The target is an HTH AraC/XylS-type domain-containing protein from a Bacteroidota bacterium.

Target sequence: MKPSKHEHDLVLKAIIEHYTSTQFTAQRLAEIIGITEKRLNDICHTHFGKTPARLIQNYRIQRALEYHAEMGEENFNCILVGFDNHRRYVTALKKYRSTLKQ

Starting binder, an 86-residue helical miniprotein: MDLEELIRRARRVIRQGRKLAKSVGKAMLRKVRRVERLLAAVEAGDDDAIDELEDAVAEMEIIVRGFRIVLRLKRRRIREELGDDQ

A model of the two together, with the target as the first chain:
């Protein structure tokens, strides 16, 4: 079955609602919206061109960059955007930056 | 900063951190438990733990303050996704 606009919106809403939880994963996302991980992969590929895990990671990094700008670096901690350790956050940030088009 | 004020700050961030753990998860509980262990050591007279307790408390204060902003922005973004023009 082809992904619909409704399923696209459910994925976005779940990510926006839950990304700050360090226990929020692609598997959890599928559970929350009531679909299989296979279908979640299809939805995310079709609508976002990314795996669900990559989409969640990118959303967290995008929010981290927004929050750095708003609250200042001294007031930011990666747990605010759902990363449970700094090394994982730094790795994700480097990967995000390396994939940006010039 | 005197020791009594550090102890008061530690107790406060422990309470606030446990509350936030409901939305953040086990990573927050690990930070709370670290503050609890350091506080217990300081209260037992381990003066070598005071600097580490202050660092842990300061980190938690930053996290608690930051979450107020994060939760406000999350609620705004969810509202925007429910049907308002962007």
């Amino acid at each position: 079955m082809k992904p619909s606009k409704h399923e696209h919106d459910l994925v976005l809403k779940a990510i926006i609602e839950h990304y700050t939880s360090t226990q929020f994963t692609a598997q959890r996302l599928a559970e929350i919206i009531g679909i299989t991980e296979k279908r979640l992969n299809d939805i995310c590929h079709t609508h976002f061109g990314k795996t669900p895990a990559r989409l969640i990671q990118n959303y967290r990094i995008q929010r981290a960059l927004e929050y750095h700008a708003e609250m200042g670096e001294e007031n930011f901690n990666c747990i605010l955007v759902g990363f449970d350790n700094h090394r994982r956050y730094v790795t994700a940030l480097k990967k995000y930056r390396s994939t940006l088009k010039q | 900063m005197d020791l009594e004020e550090l102890i008061r700050r530690a107790r406060r961030v422990i309470r606030q951190g446990r509350k936030l753990a409901k939305s953040v998860g086990k990573a927050m509980l690990r930070k709370v438990r670290r503050v609890e262990r350091l506080l217990a050591a300081v209260e037992a007279g381990d003066d070598d733990a005071i600097d580490e307790l202050e660092d842990a408390v300061a980190e938690m204060e930053i996290i608690v303050r930051g979450f107020r902003i994060v939760l406000r922005l999350k609620r705004r973004r969810i509202r925007e996704e429910l049907g308002d023009d962007q």

The site comprises a helical stretch of the target from Asp9 to His18, the loop from Tyr19 to Gln23, and a mostly helical surface between Tyr59 and Asp84. The binder lays its third helix across this site, while the junction of its first two helices meets the loop and target Ile79 and Asp84. All structures and binding effects described here, however plausible, are computed rather than measured. Each mutant is built from and compared with the template, the best design up to that point.

Our model suggests that Phe67→Tyr + Leu73→Asp enhances recognition of the target. Both positions lie in the third helix. Binder Phe67 rests against target Thr20, Ile79 and Leu80; tyrosine gives up Ile79 but adds a hydrogen bond to Thr20. Binder Asp73 keeps the leucine's contact with target Tyr67 and also hydrogen-bonds to it, although it lies near the like-charged target Glu66. The new polar interactions may outweigh that repulsion, but neither substitution can be credited alone. Both are carried forward.

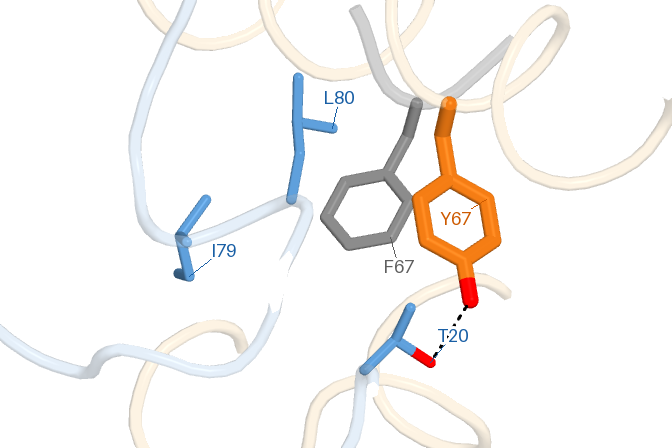
Phe67→Tyr beside target Thr20, Ile79 and Leu80, with the old side chain in gray, the new one in orange and target residues in blue. Here and below, any dashes link polar atoms that lie close in one sampled model; the text follows the consensus of the predictions, so the two can differ.

Between the template and the Ile62→Val mutant, neither is predicted to be the better binder. This third-helix residue touches target Asn75 in both forms, and binder Arg65 gains a hydrogen bond to that asparagine. The extra carbon of isoleucine appears dispensable, and the template stays as it is.

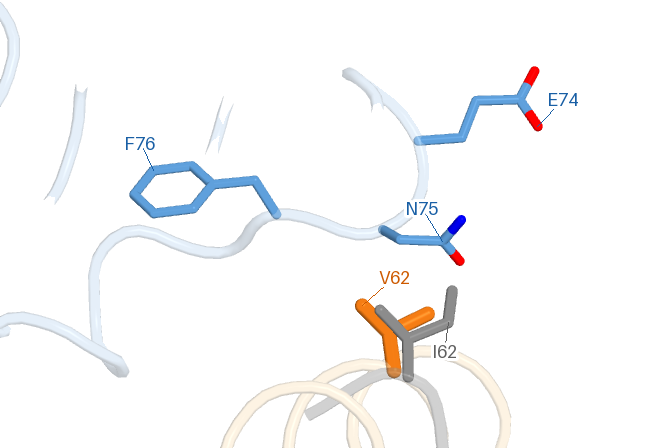
Ile62→Val next to target Glu74, Asn75 and Phe76.

Val70→Ala + Lys74→Ala, applied to the template, yields a far looser binder in the prediction. Ala70 still meets target Tyr67, but Ala74 only grazes target Ile16. The lysine it replaces lies along target Ile16, Tyr19 and Thr20 and hydrogen-bonds to Thr20 and the Glu17 backbone. Hydrogen bonds from binder Ser23 to target Ser21 and from binder Tyr67 to target Thr20 also disappear. Loss of the lysine's network is a likely cause, though the smaller residue at position 70 may contribute.

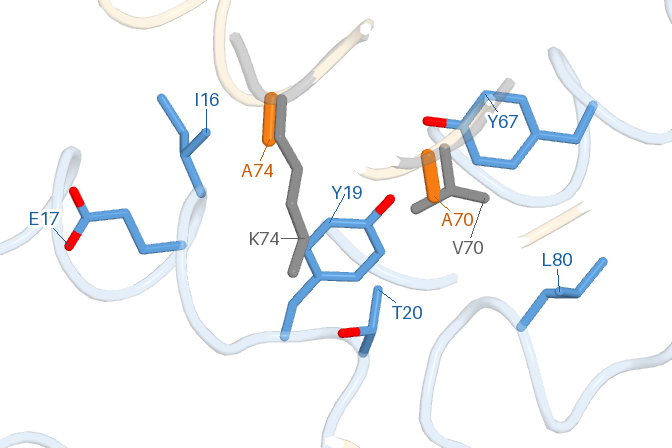
Val70→Ala + Lys74→Ala among target Ile16, Glu17, Tyr19, Thr20, Tyr67 and Leu80.

The model indicates that Ala27→Glu hinders recognition of the target. Ala27, in the second helix, sits against target Ile79 and Asp84, whereas glutamate contacts Thr22 and Asp84. Giving up a hydrophobic contact while placing an acid beside an aspartate plausibly accounts for the decline.

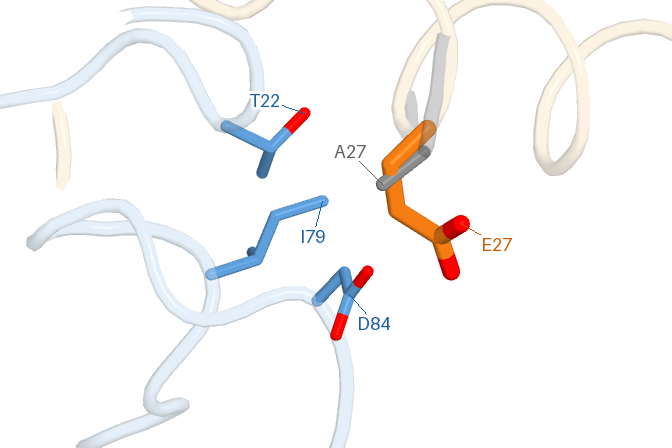
Ala27→Glu with target Thr22, Ile79 and Asp84.

Of the template and the Met60→Ala mutant, neither has the advantage in predicted binding. Neither side chain makes lasting contact with the target from this third-helix position. Elsewhere, binder Ile63 gains contact with target Leu80, while binder Val24 loses a hydrogen bond to target Thr22 and its contact with Ile79, and binder Ala27 parts from target Asp84. These shifts have no evident net effect.

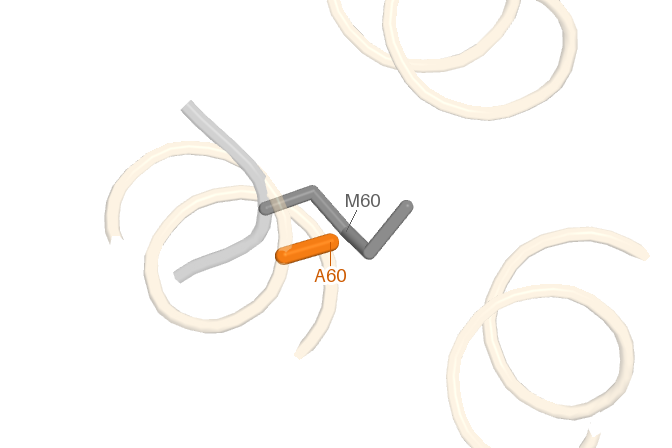
Met60→Ala, with no target residue near enough to be drawn.

Introducing Glu81→Val + Leu82→Phe yields a binder computed to be equivalent to the template. At this end of the third helix, Glu81 only brushes target Leu12 and Ile16, and valine settles more firmly against Leu12. Phe82 keeps the leucine's contacts with target Asp9 and Lys13 but loses Leu12. Binder Ile78 gains target Lys13 as binder Lys74 loses target Ile16, so packing seems merely redistributed.

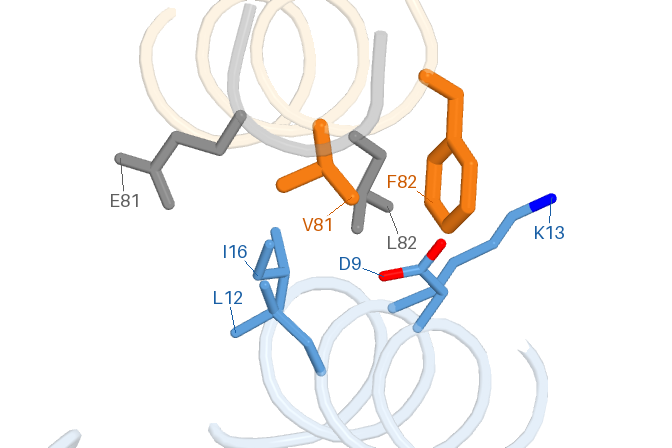
Glu81→Val + Leu82→Phe opposite target Asp9, Leu12, Lys13 and Ile16.

Our model suggests that Arg72→Lys does not appreciably affect recognition of the target. The substitution preserves a positive charge on the third helix, and neither residue engages the target consistently in this template.

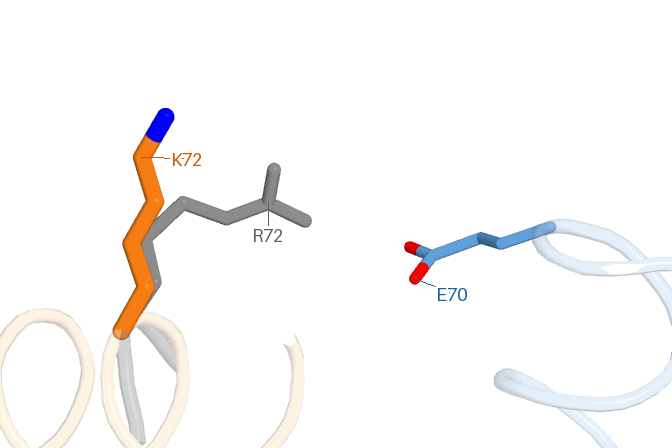
Arg72→Lys near target Glu70.

Comparing the template with the Tyr67→Gly mutant, the prediction favors neither as a binder. Binder Tyr67 hydrogen-bonds to target Thr20 and lies against Thr20 and Leu80, while glycine scarcely reaches Leu80. A few other packing contacts lapse too, but binder Ser23 gains a hydrogen bond to target Thr20 and binder Ile63 reaches target Leu80, which may compensate. The aromatic ring thus appears less essential than its contacts imply, although the template retains it.

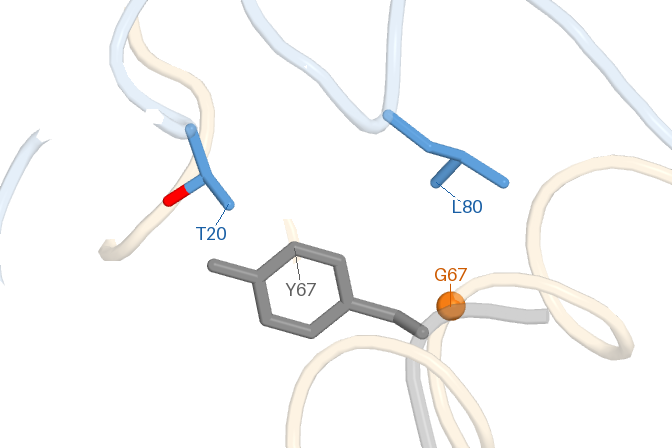
Binder Tyr67→Gly beside target Thr20 and Leu80.

Glu59→Leu, made in the template, gives about the same predicted affinity. Both side chains make only glancing contact with target Asn77 from the third helix. The position is probably too peripheral for an exchange of charge for hydrophobicity to matter.

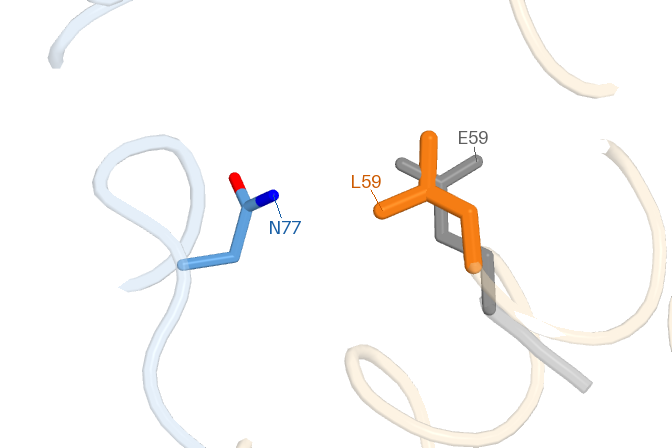
Glu59→Leu near target Asn77.

According to the model, Lys26→Tyr + Arg72→Asn leaves recognition of the target essentially unchanged. In the second helix, Tyr26 leans on target Gln23 as the lysine does and adds a backbone hydrogen bond to it. Position 72 has no persistent partner before or after. The added bond brings no evident net benefit in this pairing.

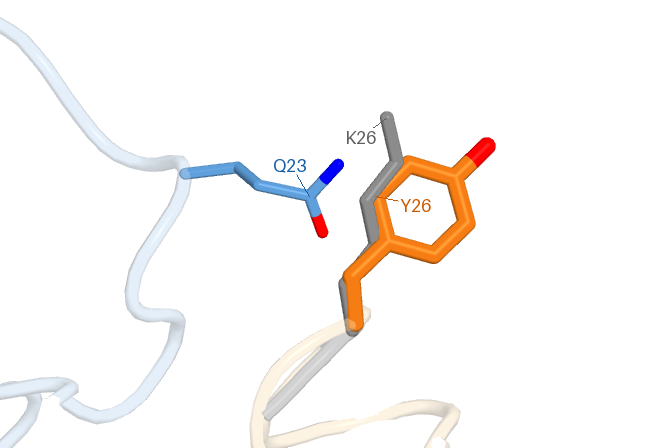
Lys26→Tyr against target Gln23.

Of the template and the Gly66→Pro mutant, the better predicted binder is the template, by a wide margin. Gly66 lightly touches target Met71 and Leu80, and proline contacts both more fully. Binder Ser23 gains a hydrogen bond to target Thr20, while binder Tyr67 stops packing against that residue. These changes hardly explain so large a loss. Proline lacks the amide hydrogen needed for helical hydrogen bonding, so it probably strains the third helix in the middle of the interface.

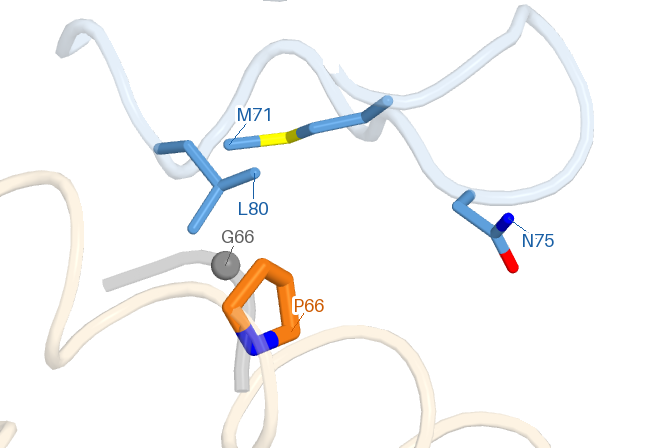
Gly66→Pro facing target Met71, Asn75 and Leu80.

Arg72→Tyr, applied to the template, yields a binder of equivalent modelled strength. The aromatic ring, like the arginine, finds no regular partner on the target, consistent with the tolerance of lysine and asparagine here.

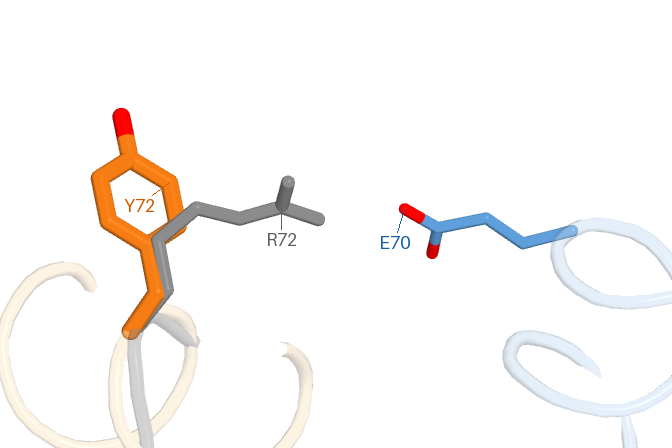
Arg72→Tyr near target Glu70.

Our model suggests that Ala27→Arg impairs recognition of the target. Arginine retains the alanine's contacts with target Ile79 and Asp84 and adds a hydrogen bond to the Asp84 backbone, but binder Lys26 no longer rests on target Gln23. Since both an acidic and a basic replacement fare worse, bulk is a more likely common cause than the sign of the charge.

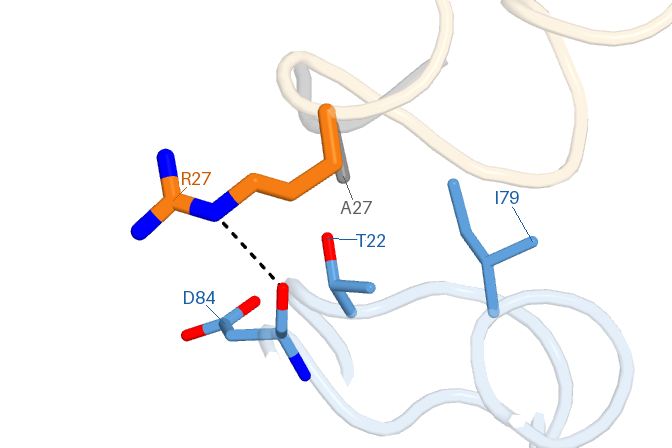
Ala27→Arg with target Thr22, Ile79 and Asp84.

Between the template and the Lys74→Tyr mutant, the template is expected to bind better. Tyrosine contacts target Ile16 and Glu17 and hydrogen-bonds to the latter, but forfeits the lysine's contacts with target Tyr19 and Thr20 and its bond to the Glu17 backbone. The backbone bond between binder Ser23 and target Ser21 is lost, as is the contact of binder Ile78 with target Glu17. Binder Asp73 exchanges one acidic neighbor, target Glu66, for another, Glu70. A rigid ring apparently cannot reproduce the way a flexible, amine-tipped chain reaches the target loop.

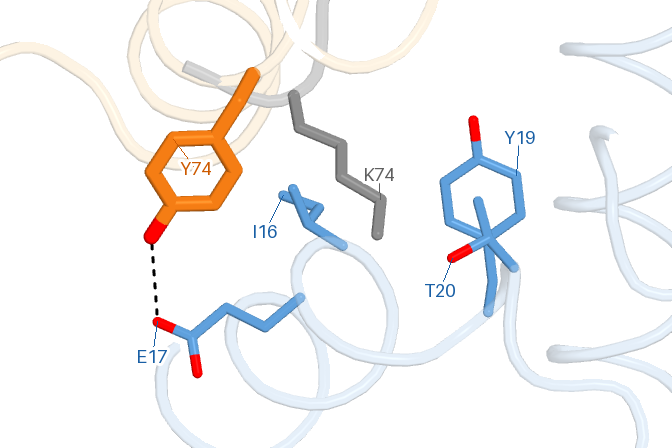
Lys74→Tyr among target Ile16, Glu17, Tyr19 and Thr20.

Val24→Leu, introduced into the template, yields a binder predicted to be tighter. Val24, at the end of the first helix, touches target Ile79 and hydrogen-bonds through its backbone to target Thr22. Leucine instead lies against target Thr20 and Leu80. Binder Ser23 gains a hydrogen bond to Thr20, while binder Tyr67 loses its hold on that residue. The Ser23 bond also appears in mutants that bring no improvement, so a better fit of the longer hydrophobic side chain is the likelier explanation. This mutant becomes the template.

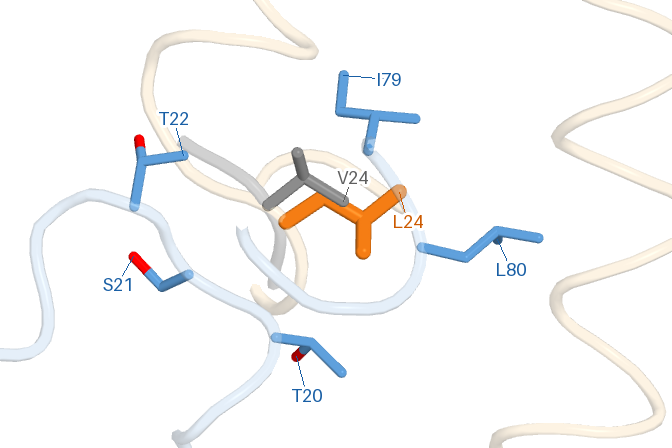
Val24→Leu with target Thr20, Ser21, Thr22, Ile79 and Leu80.

The model indicates that Leu24→Tyr + Ile69→Pro severely hinders recognition of the target. Tyr24 keeps the leucine's partners, target Thr20 and Leu80, and adds Ile79 and a backbone hydrogen bond to Thr22. Pro69 keeps the isoleucine's contact with target Met71 but loses target Tyr67. Binder Ser23 loses its hydrogen bonding to Thr20 and binder Val70 leaves Leu80, although binder Ala27 and Ile62 gain target Thr22 and Phe76, respectively. Disruption of the third helix by proline is again plausible, but a cost from the bulky tyrosine cannot be excluded.

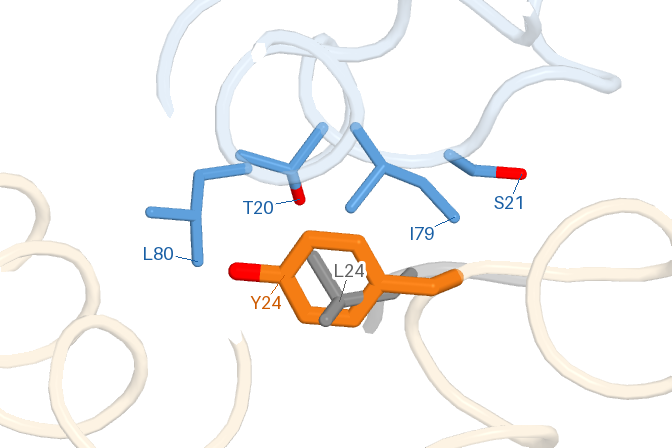
Leu24→Tyr with target Thr20, Ser21, Ile79 and Leu80.

Of the Leu24-containing template and its Ile62→Val mutant, neither is computed to bind better. Both side chains again rest on target Asn75, so the tolerance for a shorter branched residue holds in this background too, and the template is kept.

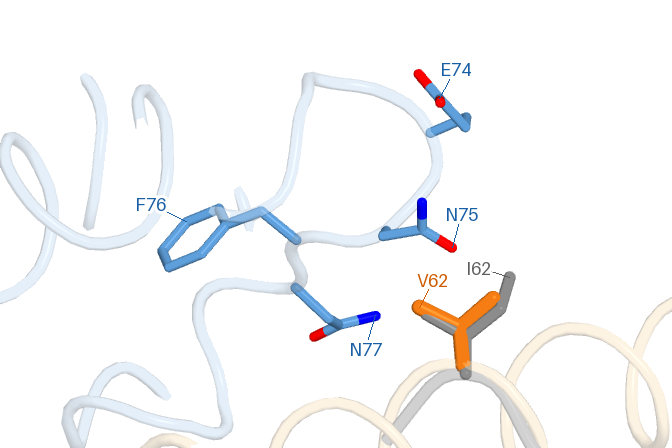
Ile62→Val beside target Glu74, Asn75, Phe76 and Asn77.

The best design overall carries Val24→Leu + Phe67→Tyr + Leu73→Asp. It is predicted to bind far better than the starting design, and its interface is modelled with confidence.

Final sequence: MDLEELIRRARRVIRQGRKLAKSLGKAMLRKVRRVERLLAAVEAGDDDAIDELEDAVAEMEIIVRGYRIVLRDKRRRIREELGDDQ

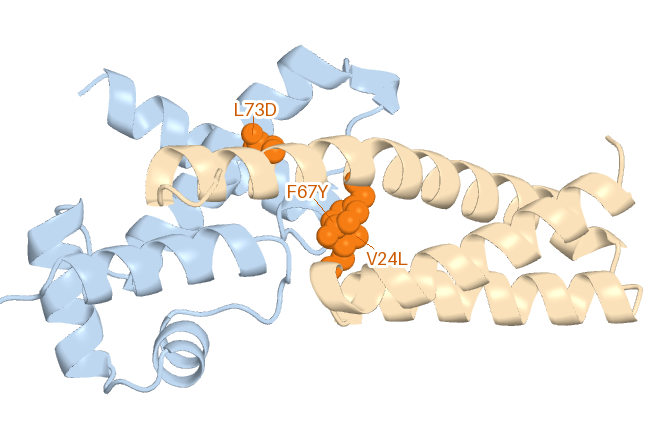
The final complex, with the target in pale blue, the binder in pale orange and side chains that differ from the start as orange spheres.

The predictions favor a binder that covers the target's hydrophobic Tyr67, Met71, Ile79 and Leu80 while hydrogen-bonding to the loop around Thr20. On the binder's first two helices, this means leucine at position 24 to span target Thr20 and Leu80, Ser23 bonded to the loop, and a small residue at 27 against target Ile79. On the third helix, it means lysine at 74 to reach target Thr20 and the Glu17 backbone, with aliphatic Ile63, Ile69 and Val70 lining the hydrophobic surface. Binder Tyr67 and Asp73 are favored as a pair, the aspartate bonding to target Tyr67, although the ring at binder position 67 appears dispensable where tested. Salt bridges from binder Arg30 to target Asp84 and from binder Arg77 to target Glu66 are also present, but their contributions are untested.

Binder positions 26, 59, 60, 62, 72, 81 and 82 accept the substitutions tried without predicted gain, though Arg72 does pair with target Glu70 in the final model. The predictions argue against long charged side chains at position 27, against replacing Lys74, and against proline within the third helix, even where it adds contact with the target.